Antibody Fv variants against a bacterial antibiotic biosynthesis monooxygenase

The target is a bacterial antibiotic biosynthesis monooxygenase: MISVVATITAREGGLPELLEHINDNLPSVRAEHGCIEYLPMVDAESGMAAQVNDSNVVIMLEKWETMEALHDHAIAPHMLDYREKVKDIVQSVSLKVLEPA

The starting Fv, numbered sequentially along each chain: VH: QVQLQQSGPRLVRPSQTLSLTCAISGDSISAKRAFYSWIRQSPSRGLEWLGRTLYNERWHNDYAVSVKSRITVNPDTSRNQFTLQLNSVTPEDTALYYCAREKFSYDGDKFTYKFYWGQGTLVTVSS VL: QSALTQPASVSGSPGQSITISCTGTSSDAEYFGIVNWYQQHPDKAPKVLLYEVSMRPSGVSSRFSGSKSGNTASLTISGLQAEDQADYHCSSEGFIEIQVFGGGTKLTVL

Predicted structure:
Amino acid sequence: MISVVATITAREGGLPELLEHINDNLPSVRAEHGCIEYLPMVDAESGMAAQVNDSNVVIMLEKWETMEALHDHAIAPHMLDYREKVKDIVQSVSLKVLEPA
Amino acid sequence: QVQLQQSGPRLVRPSQTLSLTCAISGDSISAKRAFYSWIRQSPSRGLEWLGRTLYNERWHNDYAVSVKSRITVNPDTSRNQFTLQLNSVTPEDTALYYCAREKFSYDGDKFTYKFYWGQGTLVTVSS
Amino acid sequence: QSALTQPASVSGSPGQSITISCTGTSSDAEYFGIVNWYQQHPDKAPKVLLYEVSMRPSGVSSRFSGSKSGNTASLTISGLQAEDQADYHCSSEGFIEIQVFGGGTKLTVL
């Protein structure tokens, strides 16, 4: 099992549009072979003073059965289409690819 | 073993279209997890990635921003080759052009990575 | 200007170790995690030395090693040999810019 944390930063004011594209793509991603979880997440209003807030950031929490499934995800037709749709919205992407300790 | 053989003209006049072909032997152009790119090299800019194509259920293309309005990369499965078209060329497009194939393969838990370059084609854009 | 910065030249003597840096300078700096290194001898096509920062393809000597810290990737050549005299290029893959190359580094073996 492979876990992924993708930190996606949108341009100023772009997060709502980015989330729209992400949400449109969810059914296709979740139907991929080896996709266990694929969850877009944003800051919650926690009241915790230690919370770091980034108003233009969405975090993707993902789980994949194998490294092969994750690599196939990166080149899936719907992911390539998605990247083209959001290329002018996304400022940066940071990836952590994780396995159980 | 996979080999890439380039062909095409070496002299192109300004405002015309530069067309190059890269023929693949030793594997299918539609093989899984294979990427096919055009890269050029000049003394002033060094290596410059221009664009790529890949097959997964259908052909998908990505192009460098600097040439996006002028470039097309076309796969041809029947001839096992892919082409570069660069429209409206200027002397700034004079360069050594390479095609390249990048492939990932999985065998159980291990993966392998192979990268093949064509032989290069020096294209001069001049009156 | 390249989005990846390399020194224009480095030099070393046979048997020494040398390091060539490759530093990201664009808004893709946080995505700078996939770095390849290429060796190019005069009048020849480049060949891959390292992929994904530190992985060696079959047939590449263990004298070539790679690392990354922050926005800087490094190619280290240990036990420098005359045939190592060549140009060395880095590339990075990003979400916004699919692939970019550094400006290249000329290695001279003295």

All structures and binding outcomes here are computed predictions, not measurements.

Variant 1. Heavy H60→L is inferior by the score to the starting design, which remains the baseline. At this CDR-H2 position, leucine rests against target P77 and L80 just as histidine does. The contacts do not explain the decline, though a flat ring may fit this nonpolar patch better than a branched chain.

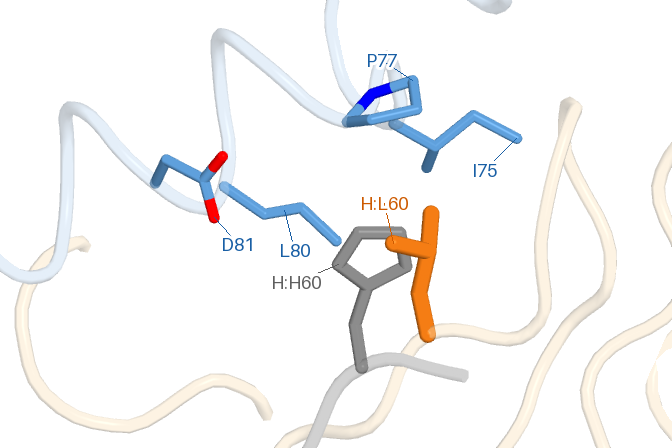
Heavy H60→L, with the old side chain gray, the new one orange, and target I75, P77, L80 and D81 blue. Only one of the repeated predictions is pictured each time, with dashes for its possible hydrogen bonds; the description keeps to bonds found in a majority of the models.

Variant 2. Heavy K32→P leaves predicted binding about the same and is not kept. Neither residue makes lasting contact with the target, and CDR-H1 appears to tolerate proline here.

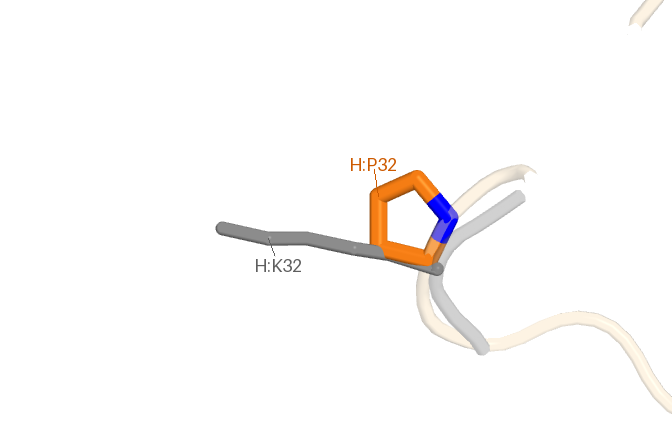
Heavy K32→P, with no target residue near enough to draw.

Variant 3. Heavy R58→L is expected to reduce affinity. The CDR-H2 arginine forms a salt bridge with target D81, whereas leucine finds no stable partner. The lost charge pair is the likely cost.

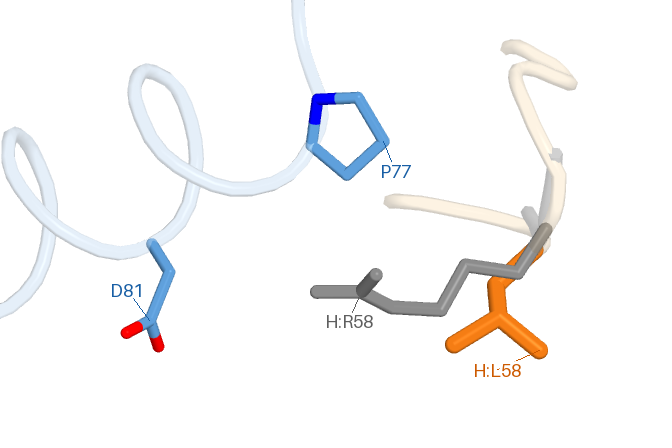
Heavy R58→L beside target P77 and D81.

Variant 4. With heavy R33→N, the modelled interface deteriorates. Arginine reaches from CDR-H1 to form salt bridges with target E68 and D72, while the shorter, neutral asparagine only grazes D72 and I75. Heavy K32 now pairs with target D72, apparently without making up the loss.

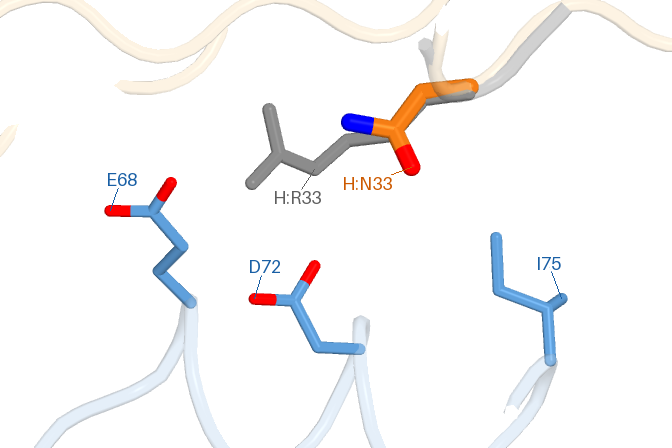
Heavy R33→N beside target E68, D72 and I75.

Variant 5. Heavy N56→W is predicted to diminish binding. In CDR-H2, asparagine hydrogen-bonds to the backbone of target I75 and lies against P77. Tryptophan spreads over target D72, I75 and P77 but gives up that bond, which seems to matter more than the contacts gained here and elsewhere.

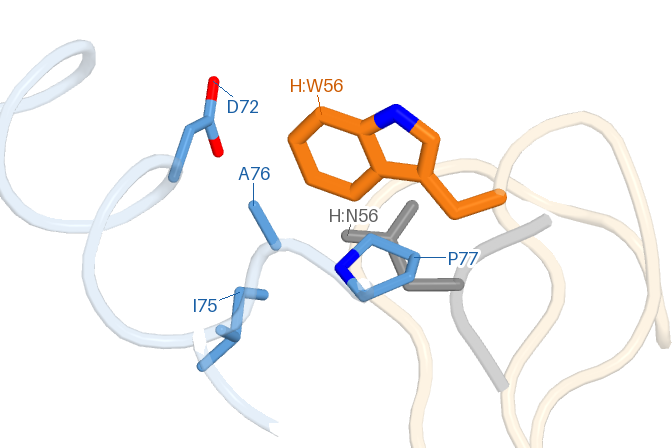
Heavy N56→W beside target D72, I75, A76 and P77.

Variant 6. Heavy N56→I is far inferior by the score. The Fv cannot be placed reliably, so its new contacts are unknown. Isoleucine has no side-chain hydrogen-bond donor for target I75, and its branching near the backbone may also strain the loop.

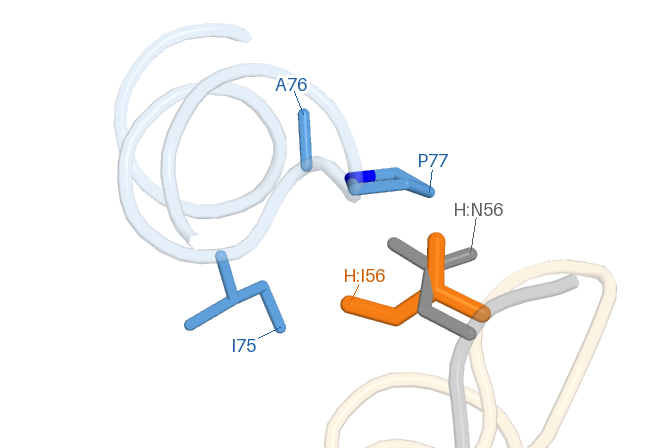
Heavy N56→I beside target I75, A76 and P77.

Variant 7. Heavy R58→K with light F95→Y is expected to reduce affinity sharply, and the binding geometry becomes uncertain. In the baseline, heavy R58 pairs with target D81, and light F95 in CDR-L3 nestles among target R83, V86, V90 and V93. Lysine shortens the charge's reach and tyrosine brings a hydroxyl to a largely nonpolar site; either or both could be responsible.

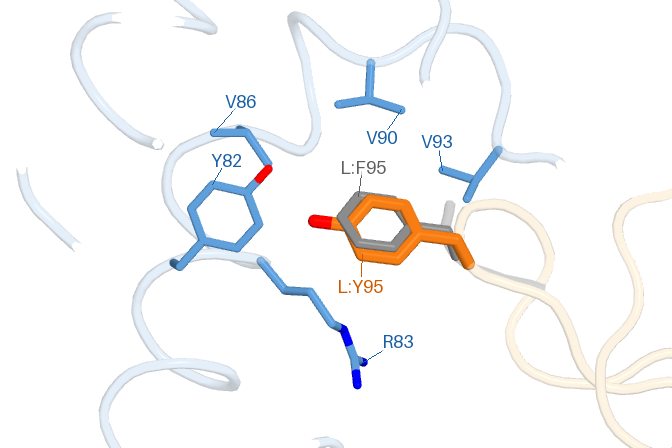
Light F95→Y beside target Y82, R83, V86, V90 and V93.

Variant 8. After heavy Y106→Q, the modelled interface deteriorates markedly. The CDR-H3 tyrosine lies against target E68 and H71 and hydrogen-bonds to H71. Glutamine stays on E68 and bonds to its backbone but leaves H71. Although heavy F104 and F111 gain contacts with target H71 and M67, respectively, they seem unable to replace the tyrosine's ring and hydrogen bond.

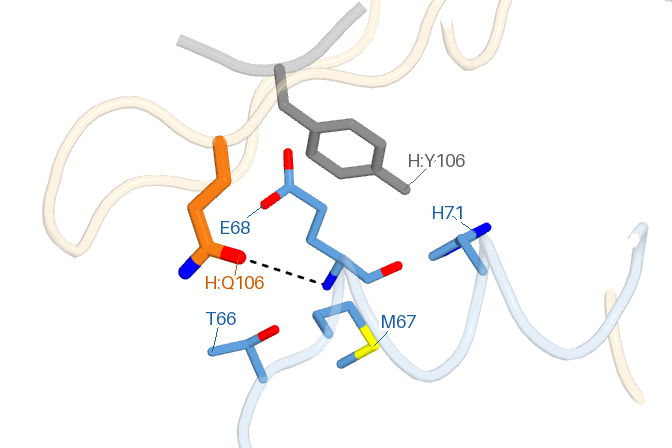
Heavy Y106→Q beside target M67, E68 and H71.

Variant 9. Light Y31→F is about level with the baseline by the score and is not retained. The CDR-L1 tyrosine touches V93 and L95 on a target strand, while phenylalanine holds no persistent contact, suggesting that this packing contributes little.

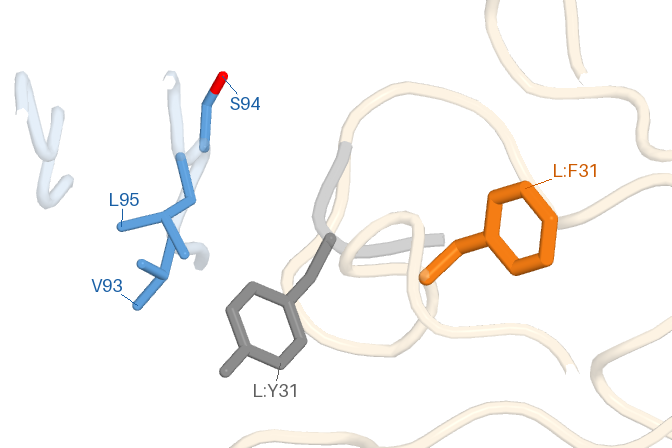
Light Y31→F beside target V93, S94 and L95.

Variant 10. Light F95→Q is predicted to diminish binding greatly, and no dependable complex emerges. A flexible polar amide is probably a poor substitute for the ring that covers target R83, V86, V90 and V93. As a single mutation, it shows that this position is sensitive on its own.

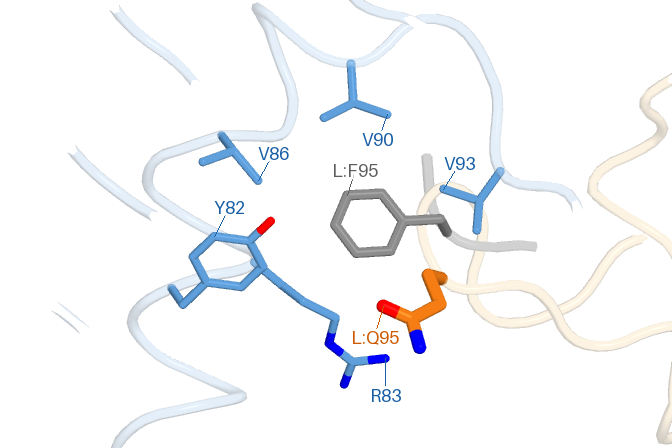
Light F95→Q beside target R83, V86, V90 and V93.

Variant 11. With light Y31→L, expected affinity is essentially unchanged, and the baseline stands. Leucine, like phenylalanine, loses touch with target V93 and L95, again implying that these contacts are dispensable.

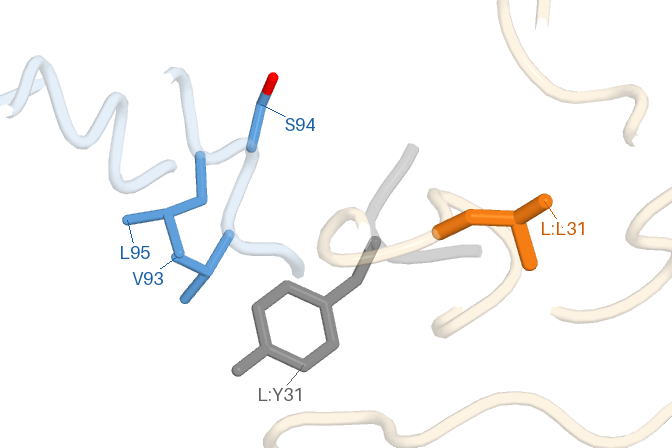
Light Y31→L beside target V93, S94 and L95.

Variant 12. Heavy R33→I together with light F95→I is far inferior by the score. The docking is too uncertain to assign new contacts. Isoleucine can supply neither the arginine's salt bridges to target E68 and D72 nor the phenylalanine's broad face against the target valines, but the two effects cannot be separated.

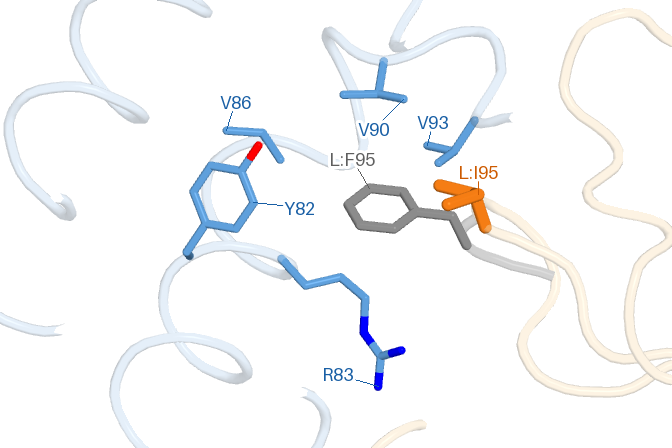
Light F95→I, overlaid on the baseline's pose, beside target R83, V86, V90 and V93.

Variant 13. Heavy F35→G is expected to reduce affinity. The CDR-H1 ring leans on target I75, and glycine has no side chain to take its place. Lost hydrophobic contact, perhaps with a looser loop, plausibly accounts for the result.

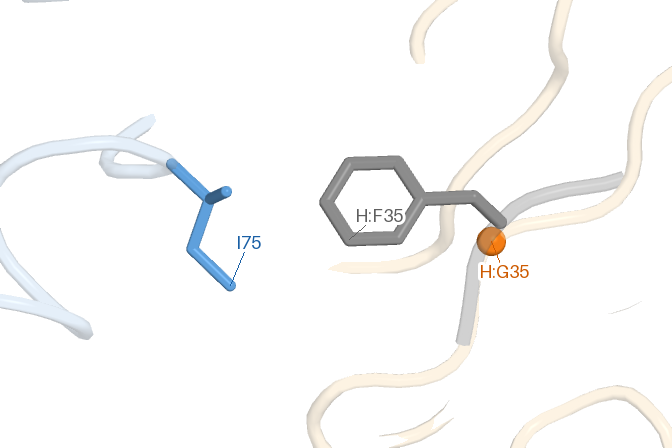
Heavy F35→G beside target I75.

Variant 14. Light I96→N is predicted to diminish binding severely, leaving no trustworthy placement of the Fv. This CDR-L3 isoleucine only brushes target V90, so its contacts do not explain so large an effect. It may help shape the loop that presents light F95.

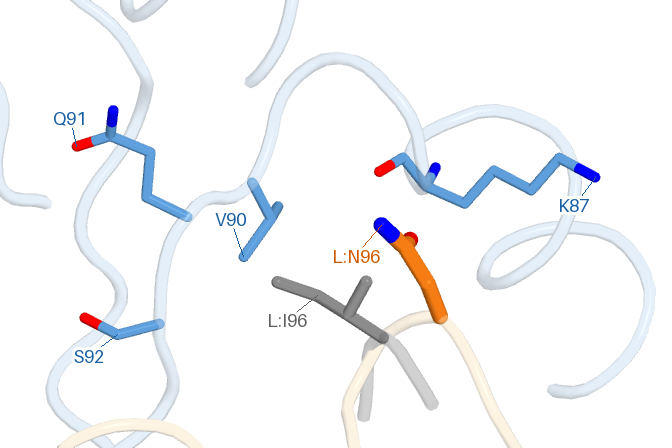
Light I96→N beside target K87, V90, Q91 and S92.

Variant 15. With light I34→S, the modelled interface improves, and this variant becomes the baseline. Neither side chain at this CDR-L1 position steadily engages the target, but heavy Y106 gains contact with target M67. The benefit is probably indirect, with the smaller residue perhaps letting CDR-H3 settle differently.

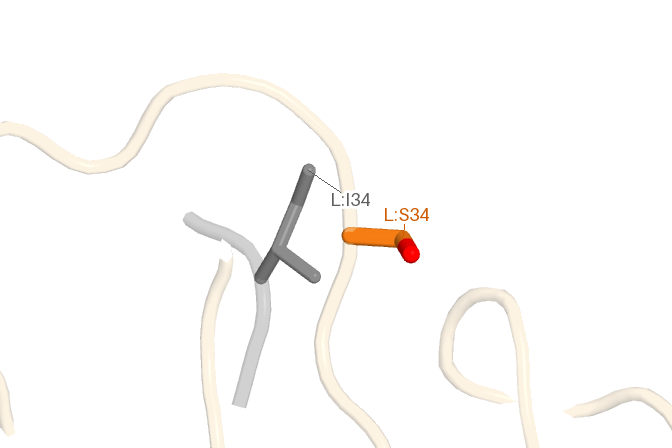
Light I34→S, with no target residue near enough to draw.

Variant 16. Heavy K32→A with light I98→L is predicted to boost binding, and both join light S34 in the baseline. Heavy position 32 still has no lasting target contact, and the CDR-L3 leucine lies against target R83 as isoleucine does. A backbone hydrogen bond appears between light F95 and target R83, but it also arises in variants 2 and 13 without a gain. The cause is thus unclear, and neither mutation can be credited alone.

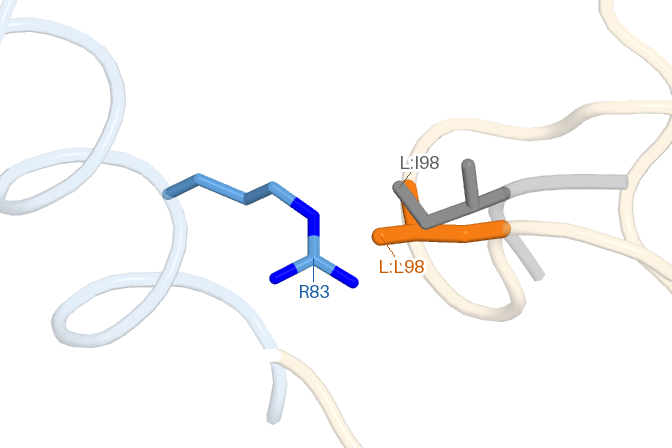
Light I98→L beside target R83.

Variant 17. Heavy H60→F is superior by the score and is carried forward. Phenylalanine keeps histidine's contacts with target P77 and L80, and heavy L54 now reaches L80 too. Since leucine fares worse than histidine here, albeit in the starting design, the patch seems to favor a side chain that is aromatic as well as nonpolar.

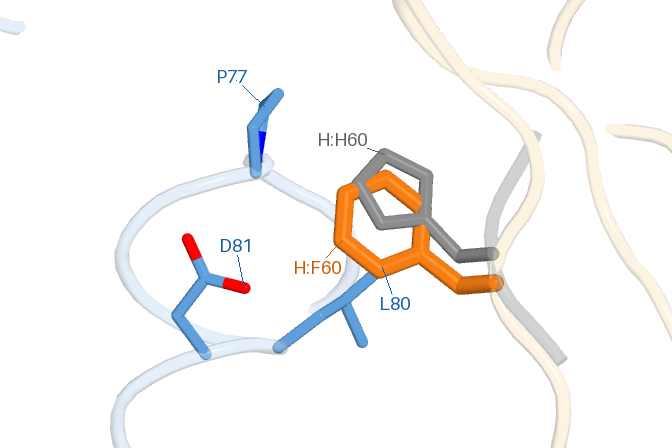
Heavy H60→F beside target P77, L80 and D81.

The best design is variant 17, which combines heavy K32→A and H60→F with light I34→S and I98→L. It is far superior to the start by the score, and its interface is modelled with confidence.

Its sequence: VH: QVQLQQSGPRLVRPSQTLSLTCAISGDSISAARAFYSWIRQSPSRGLEWLGRTLYNERWFNDYAVSVKSRITVNPDTSRNQFTLQLNSVTPEDTALYYCAREKFSYDGDKFTYKFYWGQGTLVTVSS VL: QSALTQPASVSGSPGQSITISCTGTSSDAEYFGSVNWYQQHPDKAPKVLLYEVSMRPSGVSSRFSGSKSGNTASLTISGLQAEDQADYHCSSEGFIELQVFGGGTKLTVL

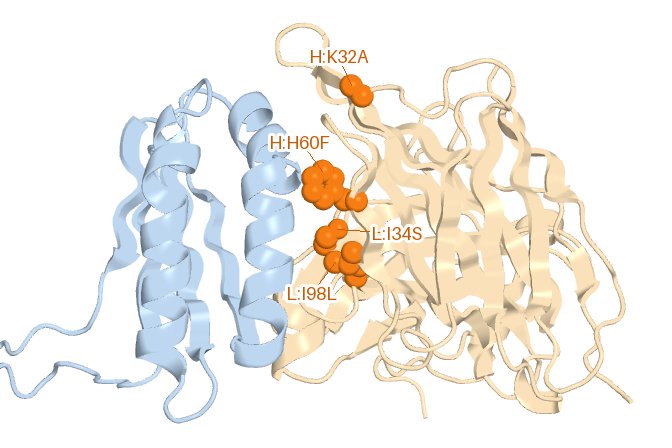
The whole final complex, with the target pale blue, the binder pale orange, and side chains that differ from the start as orange spheres.

Against this target, the predictions favor aromatic rings on its exposed patches: light F95 on target V86, V90 and V93, heavy F60 on target P77 and L80, heavy F35 on target I75, and heavy Y106 across target M67, E68 and H71. Around these they favor specific polar partners: heavy R33 for target E68 and D72, heavy R58 for target D81, and a compact hydrogen-bond donor, heavy N56, for the backbone of target I75.

They also favor serine at light 34, isoleucine at light 96, and heavy A32 together with light L98, while light 31 tolerates phenylalanine or leucine. The changes they disfavor are neutralizing the arginines, replacing the central rings with smaller or nonaromatic side chains, and trading the bond to the target backbone for hydrophobic bulk.